Interface chemistry of a minibinder against sphingosine kinase B

A protein surface that mixes hydrophobic side chains, charged groups and exposed strand backbone asks several things of a partner at once: cover the nonpolar parts, accommodate the charges and replace hydrogen bonds to water. That is the problem at this site on the DAGKc domain of Dictyostelium discoideum sphingosine kinase B.

Target sequence: PKNRKIRILINPKSGKKESHNIFKEVEQLFKDSGIKMKLTVTMEPEHAKKIGFKSNIYKYDTVVFISGDGLLHEFINGLLSREDYEDAKKIPLALIPAGTGNGLANSIGLQDPMSAALAILRGFTKPLDVCIVQQPT

Starting 88-residue minibinder: MRVELPLDNRSSFSYEGVFKGKLVYDKDDVRIYMIIFPSGSYWLKINYILDGKPYFRIWFVTLNPGWKITSASFDPEKETLIVEIERE

This is the structural model for those sequences.
């Protein structure tokens, strides 16, 4: 879409500032492509979960995580707890790898931050079925 | 404990690469690869055949703390992921 806006979440504690440096590199690419961004720096445990649960995600066409799997995990658990979860869960998600030895990025074949950012820019997506398994009480 | 997770096509993920999960099921033209993450999340990629056509799907599955997936299988006709879970 022509007037794209994305939300970017980073955890500043991962990778000793690497996440911030990576954000600066990809920020320029997105700006040059006309994409508006809202950056959120997570400041406390479960901050991403709260954002997933409460925020107006419909303003954005993609939510991007610059970190390992922790922010993604928290956000999805918040997202699936919403009353409007049937619509909210449809928002595209993306990971930009940050930090040494990023296990999630390596496991799904994301090679580097700029390649991930280009995929976001181009709108390359695959279906992802998102589930919380209920265990017996 | 056995849990059935039908295909739901509810979200999407920006993805360009080769899924490197561990092969945990390979039977009757169904292959399942699984990645376990420190956060307690599981990614399962299922390659299967339905009506003569190949498909792949990725499930992102979370469990309550203290639980793990011990096995996985897939019913291609129902497009349903089946996992066995147990308390650690």
């Amino acid at each position: 879409p022509k007037n794209r806006k994305i939300r970017i979440l980073i955890n500043p504690k991962s990778g000793k500032k690497e996440s911030h440096n990576i954000f600066k590199e990809v920020e320029q690419l997105f700006k040059d492509s006309g994409i508006k961004m809202k950056l959120t720096v997570t400041m406390e445990p479960e901050h991403a979960k709260k954002i997933g649960f409460k925020s107006n995600i419909y303003k954005y066409d993609t939510v991007v995580f610059i970190s390992g799997d922790g922010l993604l995990h928290e956000f999805i658990n918040g997202l699936l707890s919403r009353e409007d979860y049937e619509d909210a869960k449809k928002i595209p998600l993306a990971l930009i790898p940050a930090g040494t030895g990023n296990g999630l990025a390596n496991s799904i074949g994301l090679q580097d931050p700029m390649s991930a950012a280009l995929a976001i820019l181009r709108g390359f997506t695959k279906p992802l079925d998102v589930c919380i398994v209920q265990q017996p009480t | 404990m056995r849990v059935e997770l039908p295909l739901d096509n509810r979200s999407s993920f920006s993805y360009e690469g080769v899924f490197k999960g561990k092969l945990v099921y390979d039977k009757d033209d169904v292959r399942i690869y699984m990645i376990i993450f420190p956060s307690g999340s599981y990614w399962l990629k299922i390659n299967y055949i339905l009506d003569g056509k190949p498909y792949f799907r990725i499930w992102f599955v979370t469990l309550n703390p203290g639980w793990k997936i011990t096995s996985a299988s897939f019913d291609p006709e129902k497009e349903t992921l089946i996992v066995e879970i147990e308390r650690e």

All structures and outcomes here are computed predictions of the interface, not measurements. Mutations are always in the binder, and each mutant is made from and compared with the working design, the best variant up to that point.

1. The mutant p.Phe37Met/p.Trp59Val/p.Thr62Ile outperforms the start in silico and becomes the working design. Met37 still touches target Asp69 and Leu104 but leaves Ser107, and Val59 stays against target Asp129. Ile62 loses contact with target His73 while keeping the backbone hydrogen bonds to Cys131 and Val133. A new salt bridge from binder Arg57 to target Asp129 may contribute, but no single mutation can take the credit.

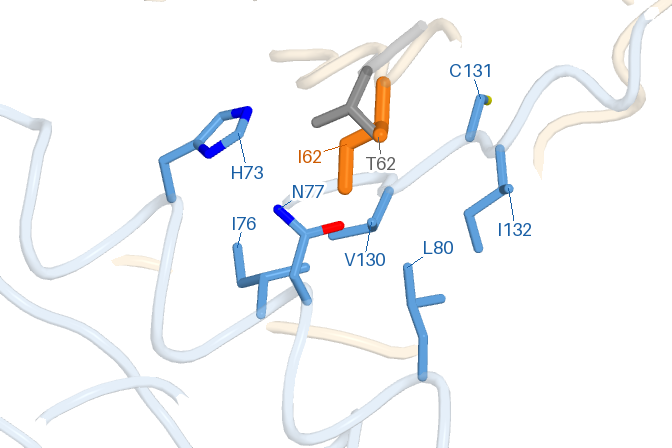
The p.Thr62Ile site near target His73, Cys131 and Ile132, with the old side chain gray, the new one orange and target residues blue. Here and below, any dashes link polar atoms that lie close in one sampled model; the discussion ignores those that don't recur across predictions.

2. With p.Ser12Tyr/p.Phe60Val, predicted affinity decreases. Tyr12 adds contact with target Lys90 and Pro92, while Val60 gives up the target's helical His73 and Ile76 for Leu128 and Val130 on the strand. Both positions keep their backbone pairing. Losing the ring's reach to the helix is a plausible cost, though the tyrosine could share the blame.

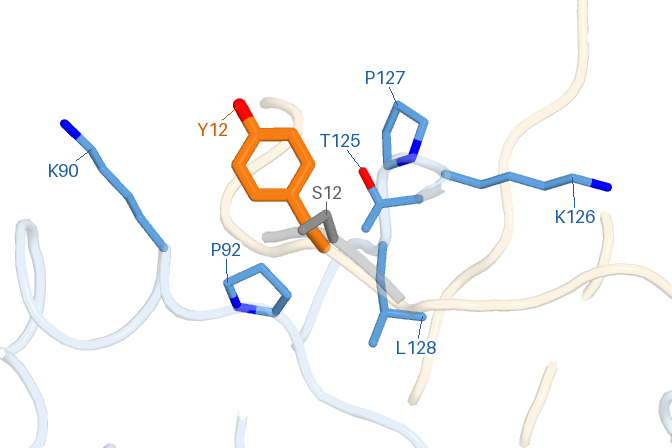
The p.Ser12Tyr site with target Lys90, Pro92 and Thr125.

3. The mutation p.Trp67Val leaves predicted affinity about the same and is not kept. The tryptophan rests against target Gln135, which valine only grazes. Elsewhere, binder Asn9 gains hydrogen bonds to target Tyr85 and Lys89, and binder Val3 leaves target Val133. The large ring seems dispensable, or these shifts offset its loss.

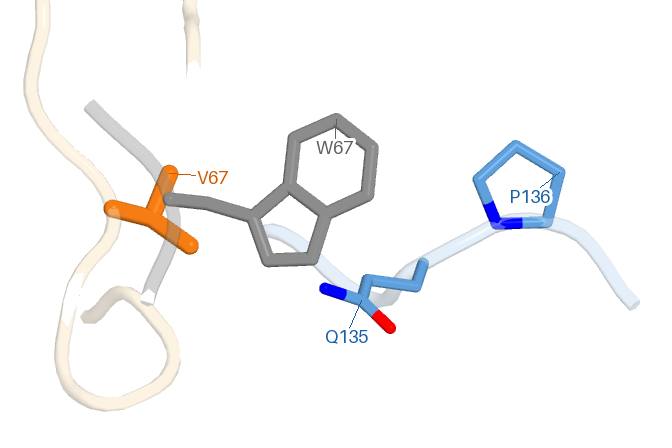
The p.Trp67Val site beside target Gln135 and Pro136.

4. The pair p.Met37Tyr/p.Ile85Met is predicted to weaken binding. Tyr37 leaves target Asp69 and forms hydrogen bonds to Ser107 and the backbone of Gly103 and Leu104, while binder Met85 reaches target Val133 as well as Gln135. However, binder Phe13 comes away from target Ala94 and Leu95. The new hydrogen bonds may not repay the lost packing and the cost of taking a hydroxyl out of water.

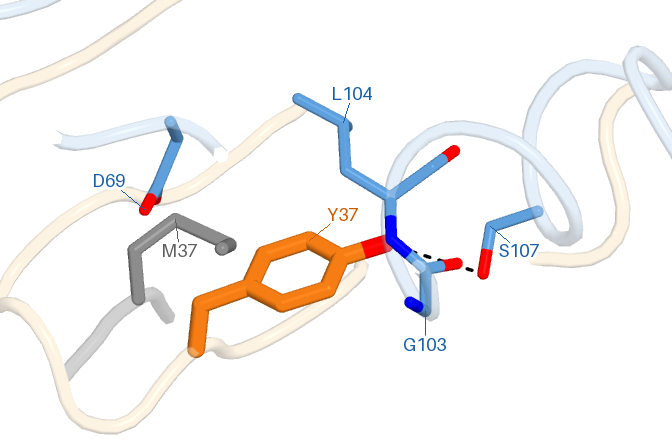
The p.Met37Tyr site with target Asp69, Gly103, Leu104 and Ser107.

5. By the model, p.Trp43Phe is about as likely to bind as the working design, which stays unchanged. The smaller ring keeps contact with target Leu72 and exchanges Leu104 for Ile108. Trading one aliphatic neighbour for another suggests that either aromatic residue can cover this patch.

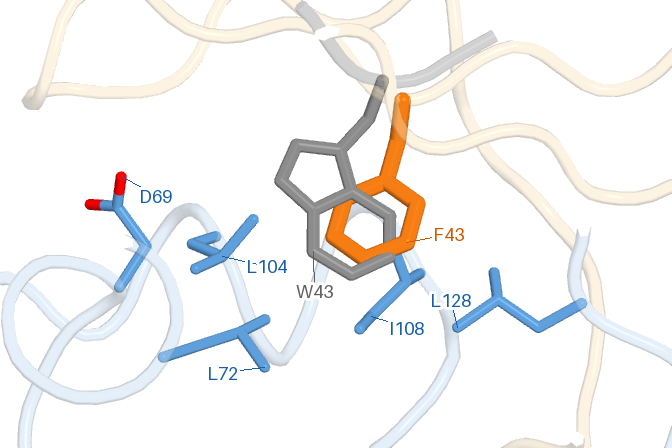
The p.Trp43Phe site among target Leu72, Leu104 and Ile108.

6. With p.Ser11Ile, predicted affinity increases greatly, and this mutant becomes the working design. Serine touches target Leu128 and forms a hydrogen bond to the backbone of Lys89. Isoleucine gives up that bond, retains the backbone pairing with target Leu128 and nestles among Ile76, Leu93, Leu128 and Val130. The likely explanation is that a branched hydrocarbon fills a hydrophobic pocket that serine leaves largely empty. Nearby, binder Asn9 gains hydrogen bonds to target Tyr85 and the Val130 backbone.

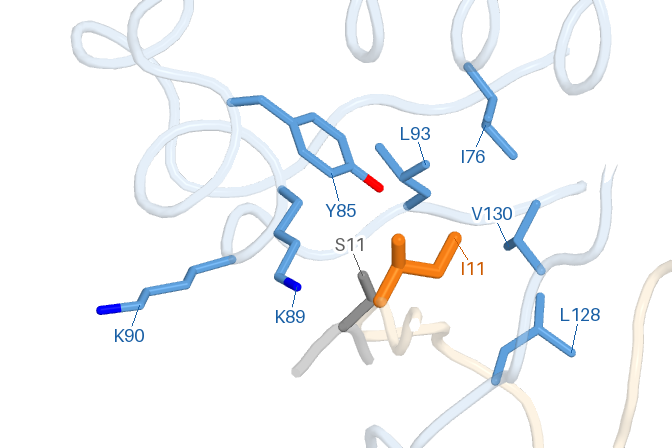
The p.Ser11Ile site among target Ile76, Leu93, Leu128 and Val130.

7. The mutant p.Phe13Val/p.Phe19His/p.Phe60Ser underperforms in silico. Val13 loses target Ala94, while His19 engages target Ser107 and Ile108 more closely than phenylalanine does. Ser60 forms a hydrogen bond to target His73 but abandons the ring's packing against Asp69, Leu72, His73 and Ile76. Reduced nonpolar coverage probably outweighs the additions, although the three effects cannot be separated.

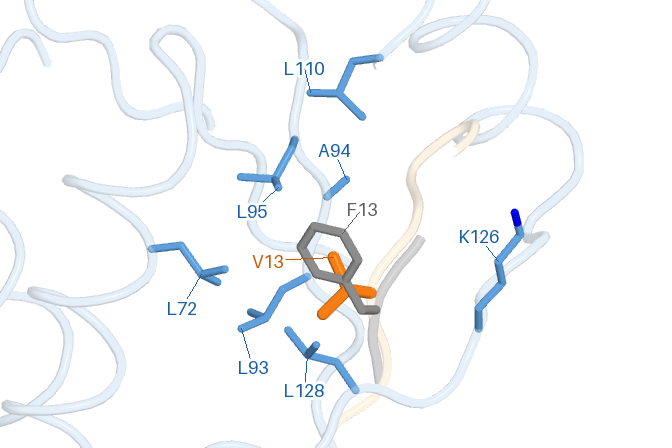
The p.Phe13Val site with target Leu93, Ala94, Leu95 and Leu128.

8. The combination p.Met1Leu/p.Ser41Arg/p.Phe60Pro is expected to hurt binding severely. Leu1 touches target Pro136 just as methionine does, and Arg41 replaces a hydrogen bond to target Asp69 with a salt bridge. Pro60 loses the contacts with the target helix and also the backbone hydrogen bond to Asp129. Proline has no amide hydrogen to donate, so damaged strand pairing may explain the size of the drop, though the bulky arginine could add to it.

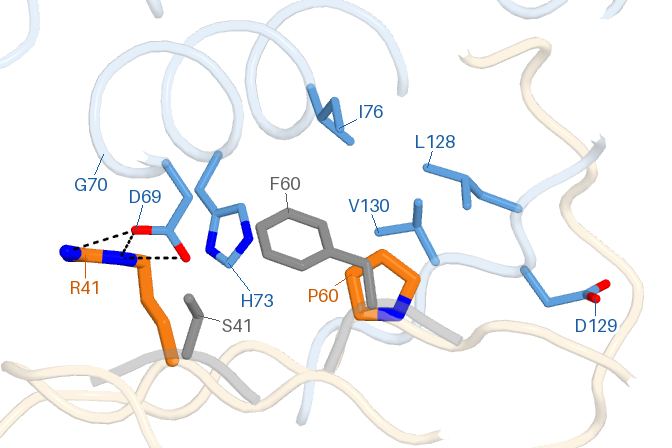
The p.Ser41Arg/p.Phe60Pro sites with target Asp69, His73, Leu128 and Asp129.

9. The mutation p.Ile36Arg makes little difference in silico and is set aside. Neither side chain holds a persistent contact with the target, which fits the result. Among the shifts elsewhere, binder Ser41 changes its hydrogen-bond partner from target Asp69 to His73.

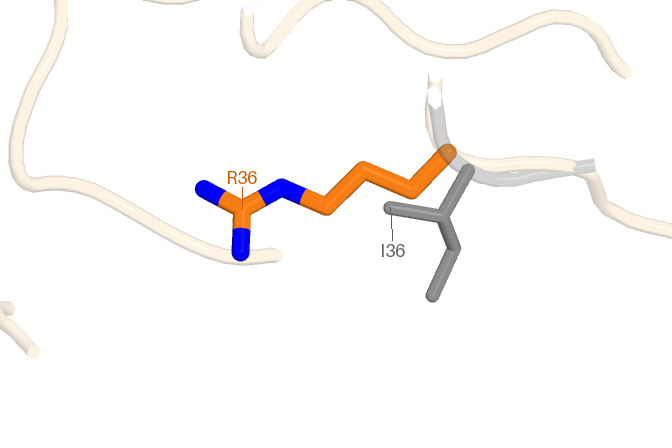
The p.Ile36Arg site, with no target residue near enough to draw.

10. For p.Ile35Glu, predicted affinity decreases slightly. Isoleucine lies against target Ser107 and Ile108, whereas glutamate keeps only Ser107. Binder Ser41 and Trp43 also lose their hydrogen bonds to target Asp69. A carboxylate is probably a poorer neighbour for the target's nonpolar Ile108.

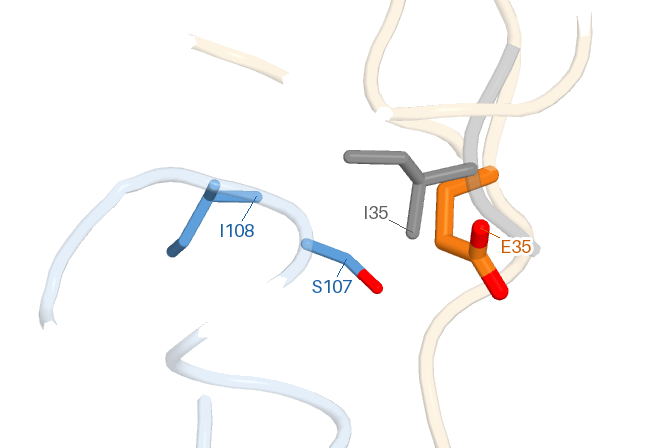
The p.Ile35Glu site beside target Ser107 and Ile108.

11. The pair p.Ile36Arg/p.Phe56Glu is predicted to strengthen binding, and both mutations enter the working design. Neither position has a lasting target contact before or after, so the contacts do not explain the gain. Because Arg36 alone changes little, the benefit presumably comes from Glu56 or from the two together.

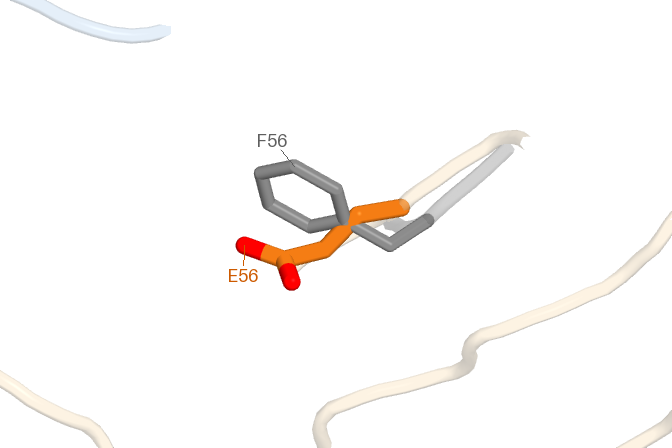
The p.Phe56Glu site, with no target residue near enough to draw.

12. The mutant p.Asn9Arg/p.Arg10Pro/p.Ser39Asp is less likely to bind, by the model. Arg9 remains against target Tyr85 and reaches the Leu80 backbone, but Pro10 forfeits the salt bridge to target Asp129 and the contact with Pro127. Asp39 puts a negative charge beside target Asp69, where serine offers a hydrogen bond. Lost attraction, new repulsion and a proline in a pairing strand could each contribute.

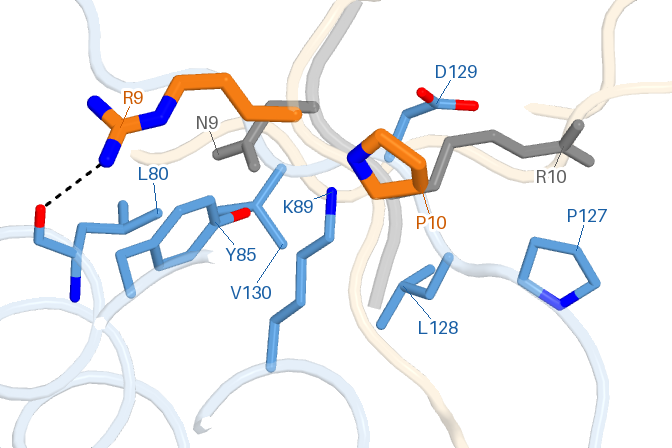
The p.Asn9Arg/p.Arg10Pro sites with target Leu80, Tyr85, Pro127 and Asp129.

13. On its own, p.Phe60Asn underperforms in silico. Asparagine preserves the backbone bonds to target Asp129 and Cys131, still touches Leu128 and adds a hydrogen bond to His73. What disappears is the ring's packing against target Asp69, Leu72, His73 and Ile76. This mutant isolates position 60 and suggests that a polar bond cannot replace broad contact with the helix.

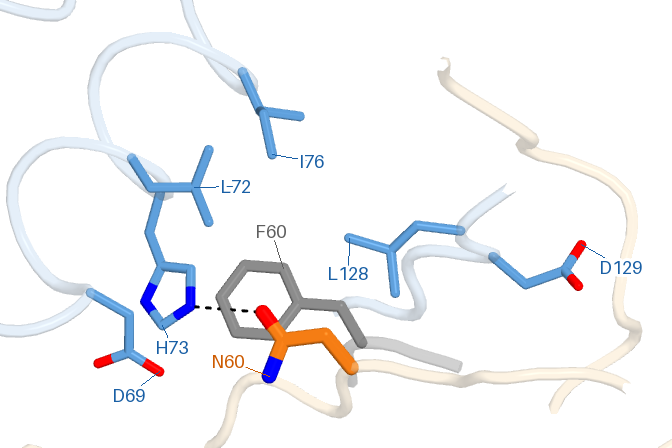
The p.Phe60Asn site with target Asp69, Leu72, His73 and Ile76.

14. With p.Asp8Asn, predicted affinity is essentially unchanged, and the working design keeps Asp8. The aspartate has no stable partner on the target, and asparagine merely brushes target Asp129. The charge of this loop residue appears to matter little in this background.

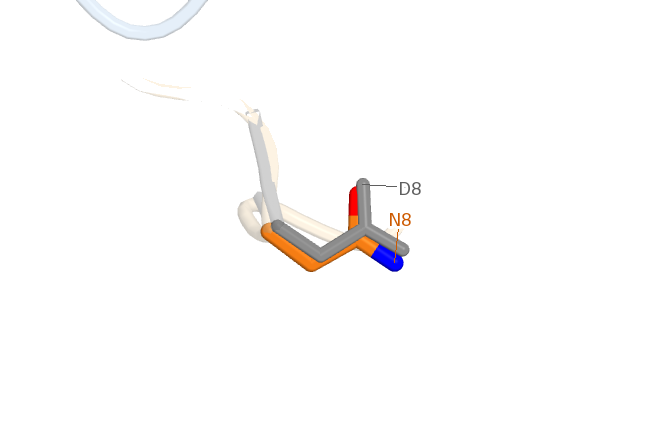
The p.Asp8Asn site, with no target residue near enough to draw.

15. The combination p.Arg10Leu/p.Phe19Ile/p.Trp67Ser is expected to hurt binding. Leu10 still touches target Asp129 but cannot form the salt bridge, and it loses Pro127. Ile19 settles against target Ile108, and Ser67 swaps packing for a hydrogen bond at target Gln135. Elsewhere, binder Glu16 loses its salt bridge to target Arg122, and binder Ile11 leaves target Ile76. The lost charge pairs are a plausible cause, but no one mutation is isolated.

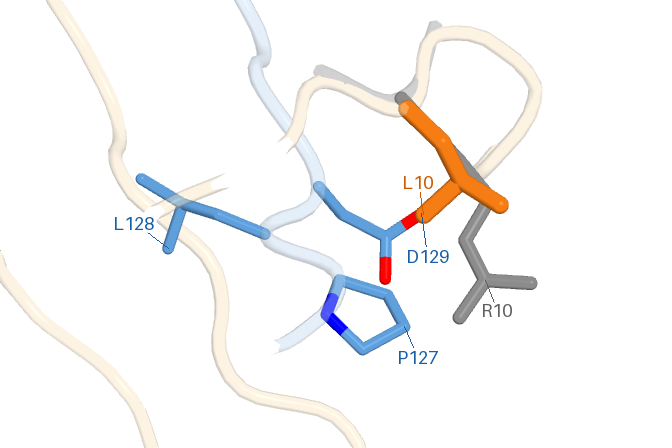
The p.Arg10Leu site with target Pro127, Leu128 and Asp129.

The best design of the series is mutant 11, carrying p.Ser11Ile/p.Ile36Arg/p.Phe37Met/p.Phe56Glu/p.Trp59Val/p.Thr62Ile. It far outperforms the start in silico, and its interface is predicted with confidence.

Final sequence: MRVELPLDNRISFSYEGVFKGKLVYDKDDVRIYMIRMPSGSYWLKINYILDGKPYERIVFVILNPGWKITSASFDPEKETLIVEIERE

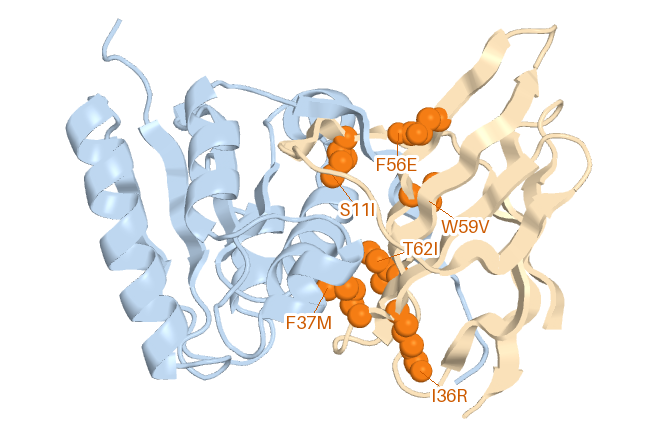
The whole final complex, with the target pale blue, the binder pale orange and side chains that differ from the start shown as orange spheres.

The predictions favor a binder that pairs its strands with the target's backbone and covers the adjoining nonpolar surface. Binder residues 11 to 14 pair with target Leu93, Lys126 and Leu128, while binder residues 58, 60 and 62 pair with target Asp129, Cys131 and Val133. On that framework, the clearest preferences are a branched hydrophobic side chain at binder position 11 and a phenylalanine at 60 that reaches the target helix. Position 43 accepts either tryptophan or phenylalanine, and 35 mildly prefers isoleucine to glutamate.

Support for binder Phe13 over target Leu93 to Leu95, and for binder Arg10 opposite target Asp129, is less direct because it comes from combined mutations. The same caution applies to binder Met37, Glu56, Val59 and Ile62, while positions 8, 36 and 67 tolerate the single substitutions tried. The models argue against a small or polar residue at 60 and, more tentatively, against proline in the pairing strands or an acidic side chain beside target Asp69. In general, they favor keeping hydrophobic packing over trading it for an extra hydrogen bond.